The binder covered a helix of the target, the loop that follows it and the neighboring strands, a surface mixing charged side chains with a hydrophobic patch. The target was a dodecin domain-containing protein from the Patescibacteria group, and the binder an antibody Fv. All structures and binding effects here were computed; none was measured.

Target sequence: MTIIKIRELIGVSEKSFEDALKNIVEHETGKGKNVTGAKVISQSVSVEDGKVREYKVNAKLAYLWKEE

Starting design: VH: QVQLQQSGPRLVRPSQTLSLTCAISGDSVNKRLLLWSWIRQSPSRGLEWLGRTNYFKGWHNYYAVSVKSRITVNPDTSRNQFTLQLNSVTPEDTALYYCARINAADADDDGFDYWGQGTLVTVSS VL: QSALTQPASVSGSPGQSITISCTGTSSEIRGYNDFSWYQQHPDKAPKVLLYDVSKRASGVSSRFSGSKSGNTASLTISGLQAEDQADYHCSSDIFKRIWVFGGGTKLTVL

Structure prediction before any mutation:
């Protein structure tokens, strides 16, 4: 029986929003988890001294999880 | 029962290579979703994660930035173990070294659930 | 200097409840979403108590509970017992750096 689990995670990057999303996904798949999709919920930046410091993506990741 | 048994020398001279072995029983080093880490603990600095190896469509290694240039974690499927190699050690590398496992099979269970017994390594002349 | 800040020590009396905090950097740019907690008695390896902020590991008493508000995770021990006297460590799985630990908290049961 296959179950879909959803986890909401925040990714960050100094480069771009796209890299921030990639960071979340690759962090999880690099562990061997079966991430099948991601839905971006929101995007934001942090600003320090008048400069964008980090790009942030809040996303829901979908995982395929097999139940024995 | 999963058990992690550590071995390796307790005294290493500065500039040499620190090598430790973590032997696994009750599971397999190349099993998908098992992450195998080295962690050290010093009296003044607490626990410090050093790096890991895991098998997922080939072997993957991840290392802490602080040691990335000096560390290697090597799996060995034939002996069912994994090793730490830390090059060019200094007295700052004196610590109690642990191996530990993460079972990432559940999406939300990422944590170190089994630990080795610990090996105190002194780096000194 | 740890990216996770814990108080150096806390104390409590038998039967009371205590709470240990673990705070990520004050910058909102750190996505500390997963926290785990470990108990360590003297001369022993750490033992996992909680995953994913609040999920108890197998065999861990319901006296141990966890929560999170913003970048601060909290471990609460209710019905404090003498054997709870130990060091407590938080850890988080942060992106790009993989894993970090807090500095640890010594719990004294008086």
């Amino acid at each position: 029986m296959t179950i879909i689990k959803i986890r909401e995670l925040i990714g960050v990057s100094e480069k771009s929003f796209e890299d921030a999303l990639k960071n979340i996904v690759e962090h999880e798949t690099g562990k061997g988890k079966n991430v099948t999709g991601a839905k971006v919920i929101s995007q934001s930046v942090s600003v320090e001294d008048g400069k964008v410091r980090e790009y942030k993506v809040n996303a829901k990741l979908a995982y395929l999880w097999k139940e024995e | 029962q999963v058990q992690l048994q550590q071995s390796g020398p307790r005294l290493v001279r500065p500039s040499q290579t620190l090598s430790l072995t973590c032997a696994i029983s009750g599971d397999s080093v190349n099993k998908r979703l098992l992450l195998w880490s080295w962690i050290r603990q010093s009296p003044s600095r607490g626990l410090e994660w050093l790096g890991r190896t895991n098998y997922f469509k080939g072997w993957h290694n991840y290392y802490a930035v602080s040691v990335k240039s000096r560390i290697t974690v090597n799996p060995d499927t034939s002996r069912n173990q994994f090793t730490l190699q830390l090059n060019s050690v200094t007295p700052e590398d004196t610590a109690l070294y642990y191996c530990a496992r993460i079972n990432a099979a559940d999406a939300d269970d990422d944590g170190f659930d089994y630990w080795g017994q610990g090996t105190l390594v002194t780096v000194s002349s | 200097q740890s990216a996770l800040t814990q108080p150096a020590s806390v104390s409590g009396s038998p039967g009371q409840s205590i709470t240990i905090s673990c705070t990520g950097t004050s910058s909102e740019i750190r996505g500390y979403n997963d926290f785990s907690w470990y108990q360590q008695h003297p001369d022993k390896a750490p033992k996992v108590l909680l995953y994913d902020v609040s999920k108890r590991a197998s065999g861990v008493s319901s006296r141990f509970s966890g929560s999170k508000s913003g970048n601060t995770a909290s471990l609460t021990i209710s019905g404090l017992q003498a054997e709870d006297q130990a060091d407590y460590h938080c850890s988080s799985d942060i992106f790009k750096r993989i894993w970090v630990f807090g500095g640890g908290t010594k719990l004294t049961v008086l």

H: and L: mark the binder's heavy and light chains, numbered sequentially rather than by an antibody scheme; unprefixed residues belong to the target. Each mutant was compared with the template, the best design up to that point.

## Mutant 1

Bottom line on H:F56Y/L:F95L: improved predicted binding. In CDR-H2, tyrosine rested against G32 as phenylalanine had. In CDR-L3, L:F95 had grazed N23 and H27, while leucine also brushed V12 and I24, perhaps fitting better between strand and helix. Neither mutation was tested alone, and both entered the template.

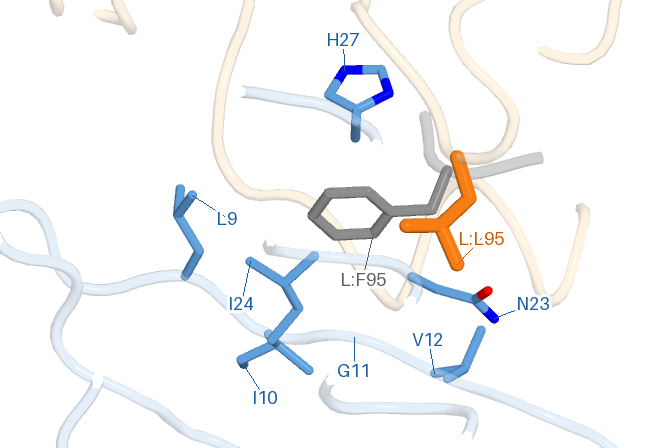
L:F95L, with the old side chain gray, the new one orange, and target residues including V12, N23, I24 and H27 blue. These views use one predicted model apiece and draw its polar contacts as dashes; the discussion ignores those that don't recur across predictions.

## Mutant 2

The H:R32S mutant was expected to bind less avidly than the template. The CDR-H1 arginine had hydrogen-bonded to the G32 backbone. Serine only skimmed that residue, probably being too short to supply the bond.

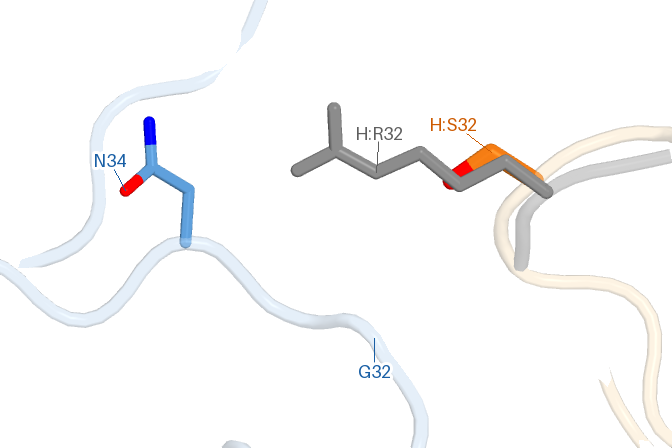
H:R32S beside G32 and N34.

## Mutant 3

L:E28D would probably compromise binding, by the prediction. The CDR-L1 glutamate had lightly touched V12, whereas aspartate formed a salt bridge with K56. Elsewhere, the L:I94 backbone lost its hydrogen bond to H27. This exchange did not clearly explain the decline.

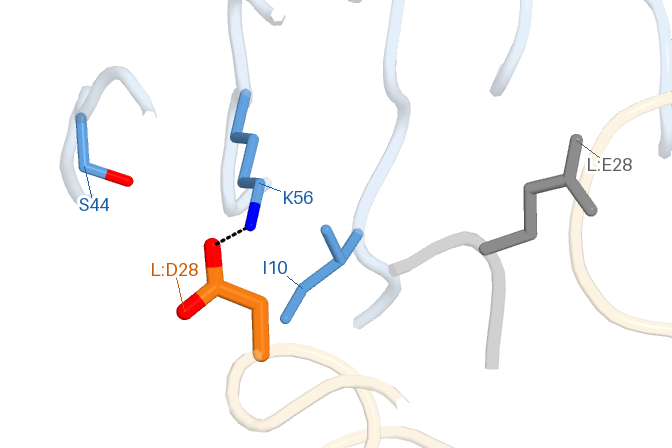
L:E28D near I10, S44 and K56, with the old binder laid onto the new pose.

## Mutant 4

For L:S27V/L:L95E, the computed effect on binding was unfavorable. Valine, lacking a hydroxyl, gave up the CDR-L1 serine's hydrogen bond to E54. Glutamate kept only leucine's light contact with V12, and its charge may have suited that partly hydrophobic site poorly. L:E28 settled against K56, and L:I94 lost its H27 bond. Either mutation could have been responsible.

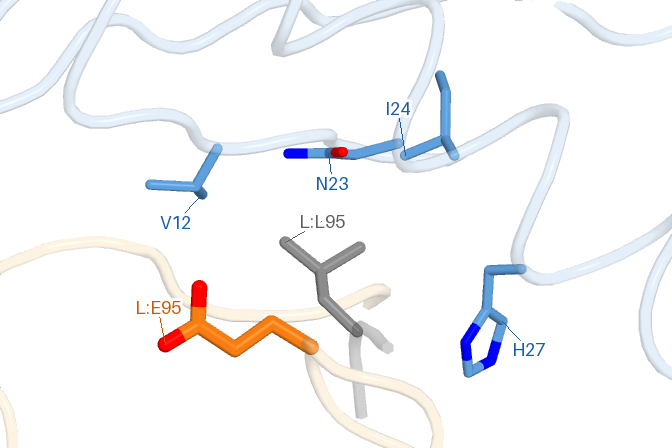
L:L95E among V12, N23, I24 and H27.

## Mutant 5

With H:L35T in place, the modelled binder appeared to underperform the template. The CDR-H1 leucine had lain against K31. Shorter, more polar threonine might cover the lysine's hydrocarbon stem less well, but its placement was too uncertain to tell.

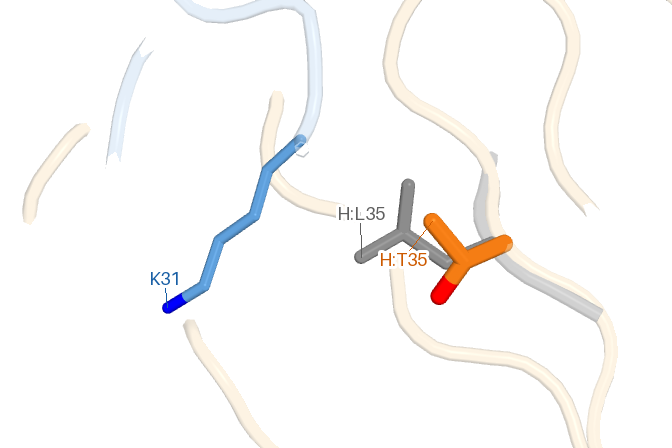
H:L35T next to K31.

## Mutant 6

Predicted affinity following L:Y32L turned out essentially unchanged. The CDR-L1 tyrosine had leaned on L9 and H27, while leucine held no lasting contact. New packing by L:R30 against V12 and E54, and by L:N33 against L9, may have compensated. The template kept tyrosine.

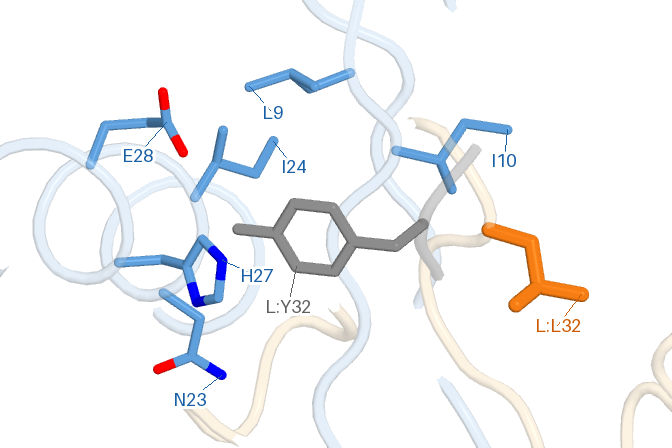
L:Y32L with L9, I10, N23, I24, H27 and E28.

## Mutant 7

Bottom line on L:I94V: predicted binding was about the same. The backbone hydrogen bond from this CDR-L3 position to H27 gave way to a glancing contact, suggesting that neither the bond nor isoleucine's extra carbon mattered much. Isoleucine stayed.

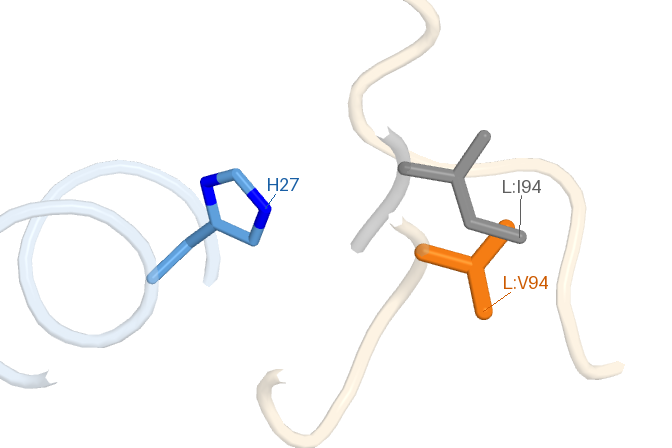
L:I94V beside H27.

## Mutant 8

The L:G31V mutant was expected to bind much as the template did. The CDR-L1 glycine had skimmed I10, G11 and V12. Valine added hydrophobic packing against I10, while L:I94 lost its H27 bond. There seemed to be room for a small side chain but no net benefit, and glycine remained.

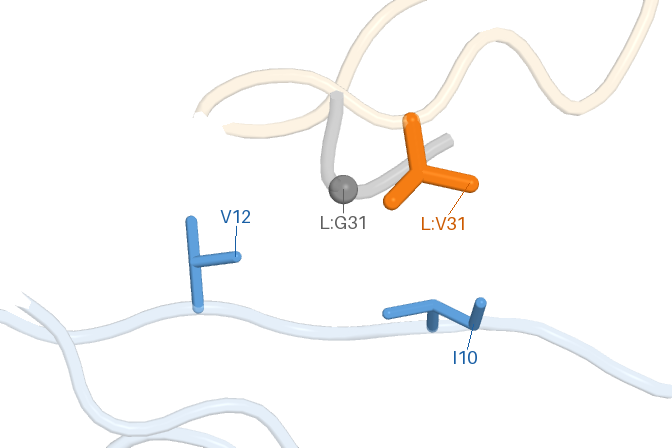
L:G31V near I10 and V12.

## Mutant 9

Making L:D93A was predicted to compromise binding. This CDR-L3 aspartate had rested on H27, hydrogen-bonded to it and formed a salt bridge with K31. Alanine sustained none of these contacts. They apparently outweighed any repulsion between the aspartate and the target's nearby E28.

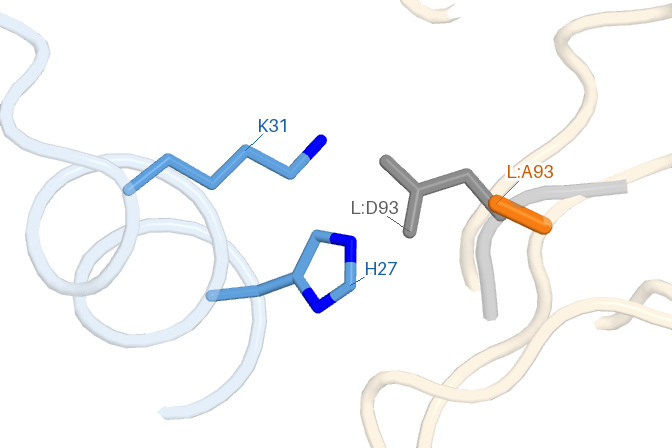
L:D93A with H27 and K31.

## Mutant 10

For H:Y56H/L:G31M, the modelled effect on binding was unfavorable. Histidine stayed against G32, as tyrosine had. Methionine replaced glycine's faint contacts with packing against I10 and K56, and L:R97 gained packing and a hydrogen bond at E26. The contacts did not account for the loss, which could not be assigned to either mutation.

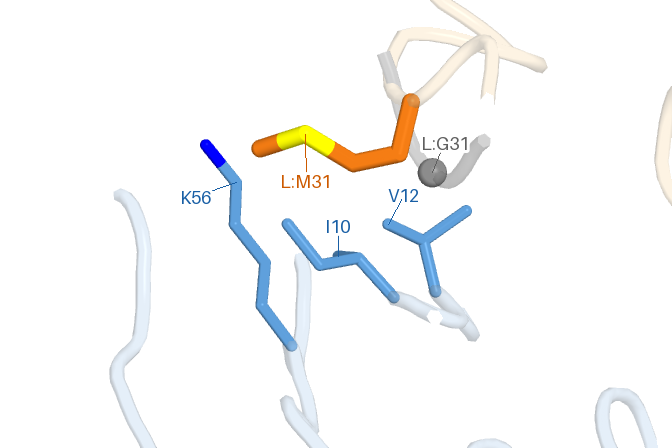
L:G31M near I10, V12 and K56.

## Mutant 11

With L:D52W in place, the binder appeared to match the template in predicted binding. The CDR-L2 aspartate's salt bridge to R7 gave way to slight tryptophan contacts with R7 and L9. R7 also lost its bonds to L:D34 and the H:A107 backbone, and now lay near the like-charged L:K55. Why this cost so little was unclear. Aspartate was retained.

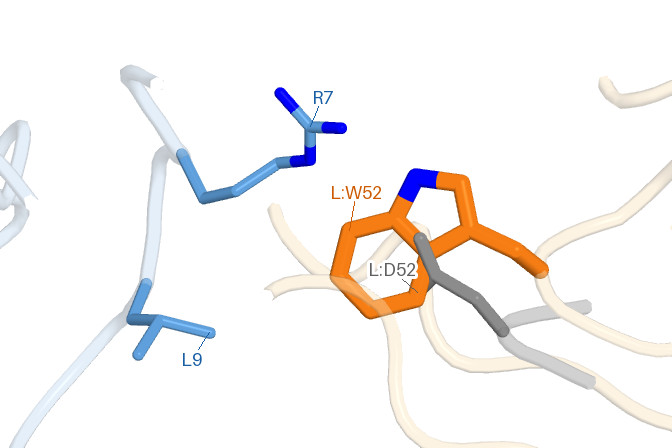
L:D52W beside R7 and L9.

## Mutant 12

Computed affinity following H:N54V/L:S27I turned out far lower. H:N54 in CDR-H2 had hydrogen-bonded to the G30 backbone, and L:S27 to E54. Neither hydrophobic side chain could make such a bond, a plausible cause of the drop. However, neither was placed reliably, and their effects could not be separated.

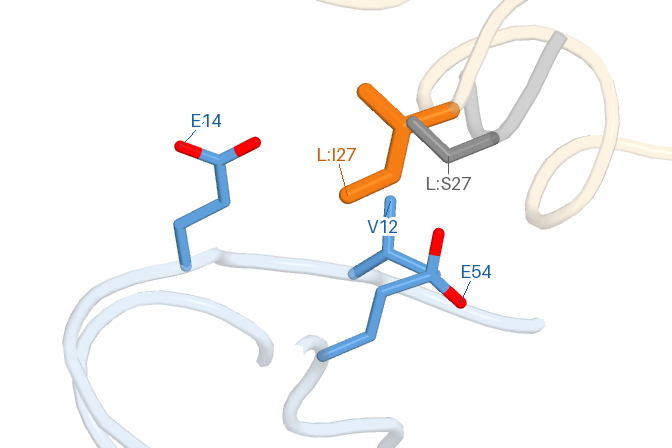
L:S27I near V12, E14 and E54.

## Mutant 13

Bottom line on L:Y32N: poorer predicted binding. Asparagine lay against E8 instead of L9 and H27. The L:D52 bridge to R7 and the L:I94 bond to H27 disappeared, while H:D110 paired with R7 and H:H60 met G30. Since leucine had been tolerated, hydrophobic character may have mattered more here than the ring itself.

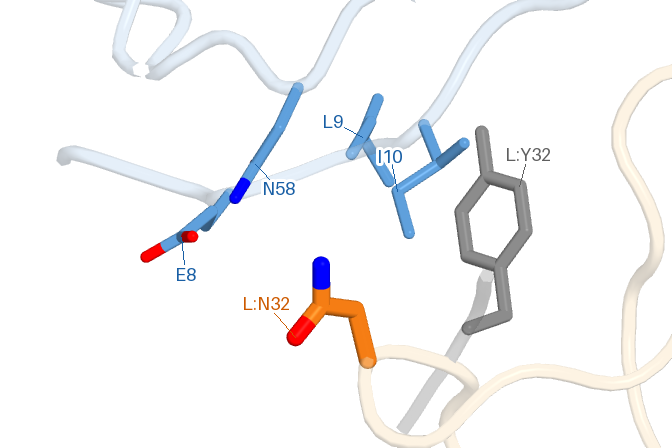
L:Y32N with E8, L9, I10 and N58, the old binder superimposed on the new pose.

## Mutant 14

The L:D34Y mutant was expected to bind more avidly than the template. The CDR-L1 aspartate had formed a salt bridge with R7; tyrosine instead lay against R7 and L9 and hydrogen-bonded to E28. Its neighbor L:N33 gained hydrogen bonds to R7 and I10 and took over L9 packing from L:Y32. A ring tipped with a hydroxyl probably suited this mixed surface by bridging strand and helix. The mutation was carried forward.

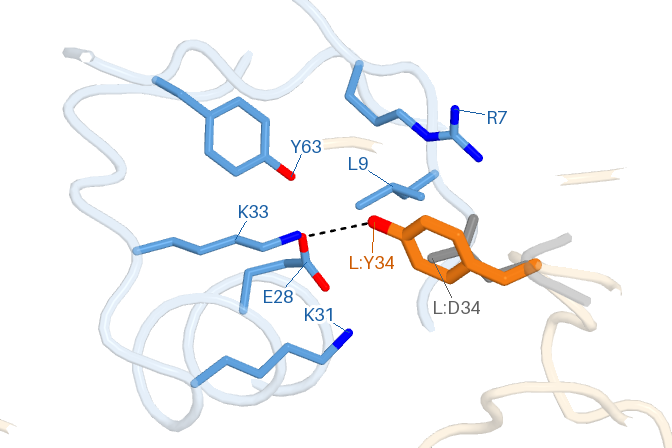
L:D34Y among R7, L9, E28, K31, K33 and Y63.

## Mutant 15

L:R97N would probably improve binding, according to the calculation. Like arginine, asparagine at this CDR-L3 position rested against H27 and bonded to it through the backbone. The neighboring L:K96 gained its own backbone hydrogen bond to H27, so the smaller, neutral residue may have helped the loop settle against the helix. The mutation joined the template.

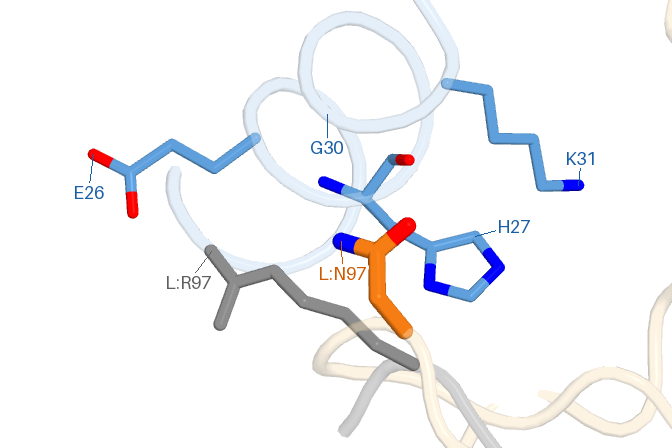
L:R97N alongside E26, H27, G30 and K31.

## Mutant 16

For L:W99E, the predicted effect on binding was roughly null. The CDR-L3 tryptophan had only brushed K31, and glutamate found no stable partner on the target, although H:D108 gained a salt bridge with R7. The position seemed peripheral, and tryptophan stayed.

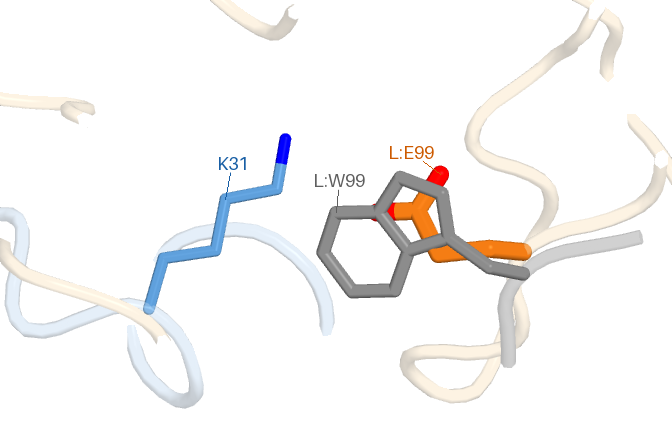
L:W99E near K31.

## The resulting design

Mutant 15 was the best overall, carrying H:F56Y/L:D34Y/L:F95L/L:R97N. Its predicted binding was far better than that of the starting design, and its interface was modelled with moderate confidence.

Final design: VH: QVQLQQSGPRLVRPSQTLSLTCAISGDSVNKRLLLWSWIRQSPSRGLEWLGRTNYYKGWHNYYAVSVKSRITVNPDTSRNQFTLQLNSVTPEDTALYYCARINAADADDDGFDYWGQGTLVTVSS VL: QSALTQPASVSGSPGQSITISCTGTSSEIRGYNYFSWYQQHPDKAPKVLLYDVSKRASGVSSRFSGSKSGNTASLTISGLQAEDQADYHCSSDILKNIWVFGGGTKLTVL

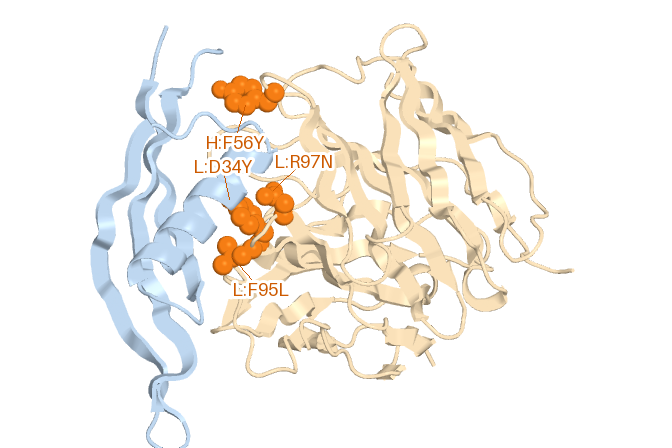
The whole final complex, with the target pale blue, the binder pale orange and side chains that differ from the start as orange spheres.

## What the predictions favored

At the end of the helix and in the following loop, the predictions favored hydrogen-bond donors able to reach the target backbone: arginine at H:32 and, on evidence from a double mutant, asparagine at H:54. K31 was best served by leucine at H:35 and aspartate at L:93. Around H27, they favored CDR-L3 backbone hydrogen bonds, with asparagine at L:97. On the strand, tyrosine was preferred at L:34, against R7 and L9, with a large hydrophobic residue at L:32. Leucine at L:95 and tyrosine at H:56 were supported only as a pair.

The changes to avoid were short replacements at H:32, H:35 and L:93, aspartate at L:28 and asparagine at L:32. Hydrophobic residues at L:27 or H:54, glutamate at L:95 and H:Y56H/L:G31M were also suspect, though seen only in double mutants. Salt bridges alone were a poor guide: gaining one did not ensure better predicted binding, and those to R7 could be lost or traded for packing without a computed penalty.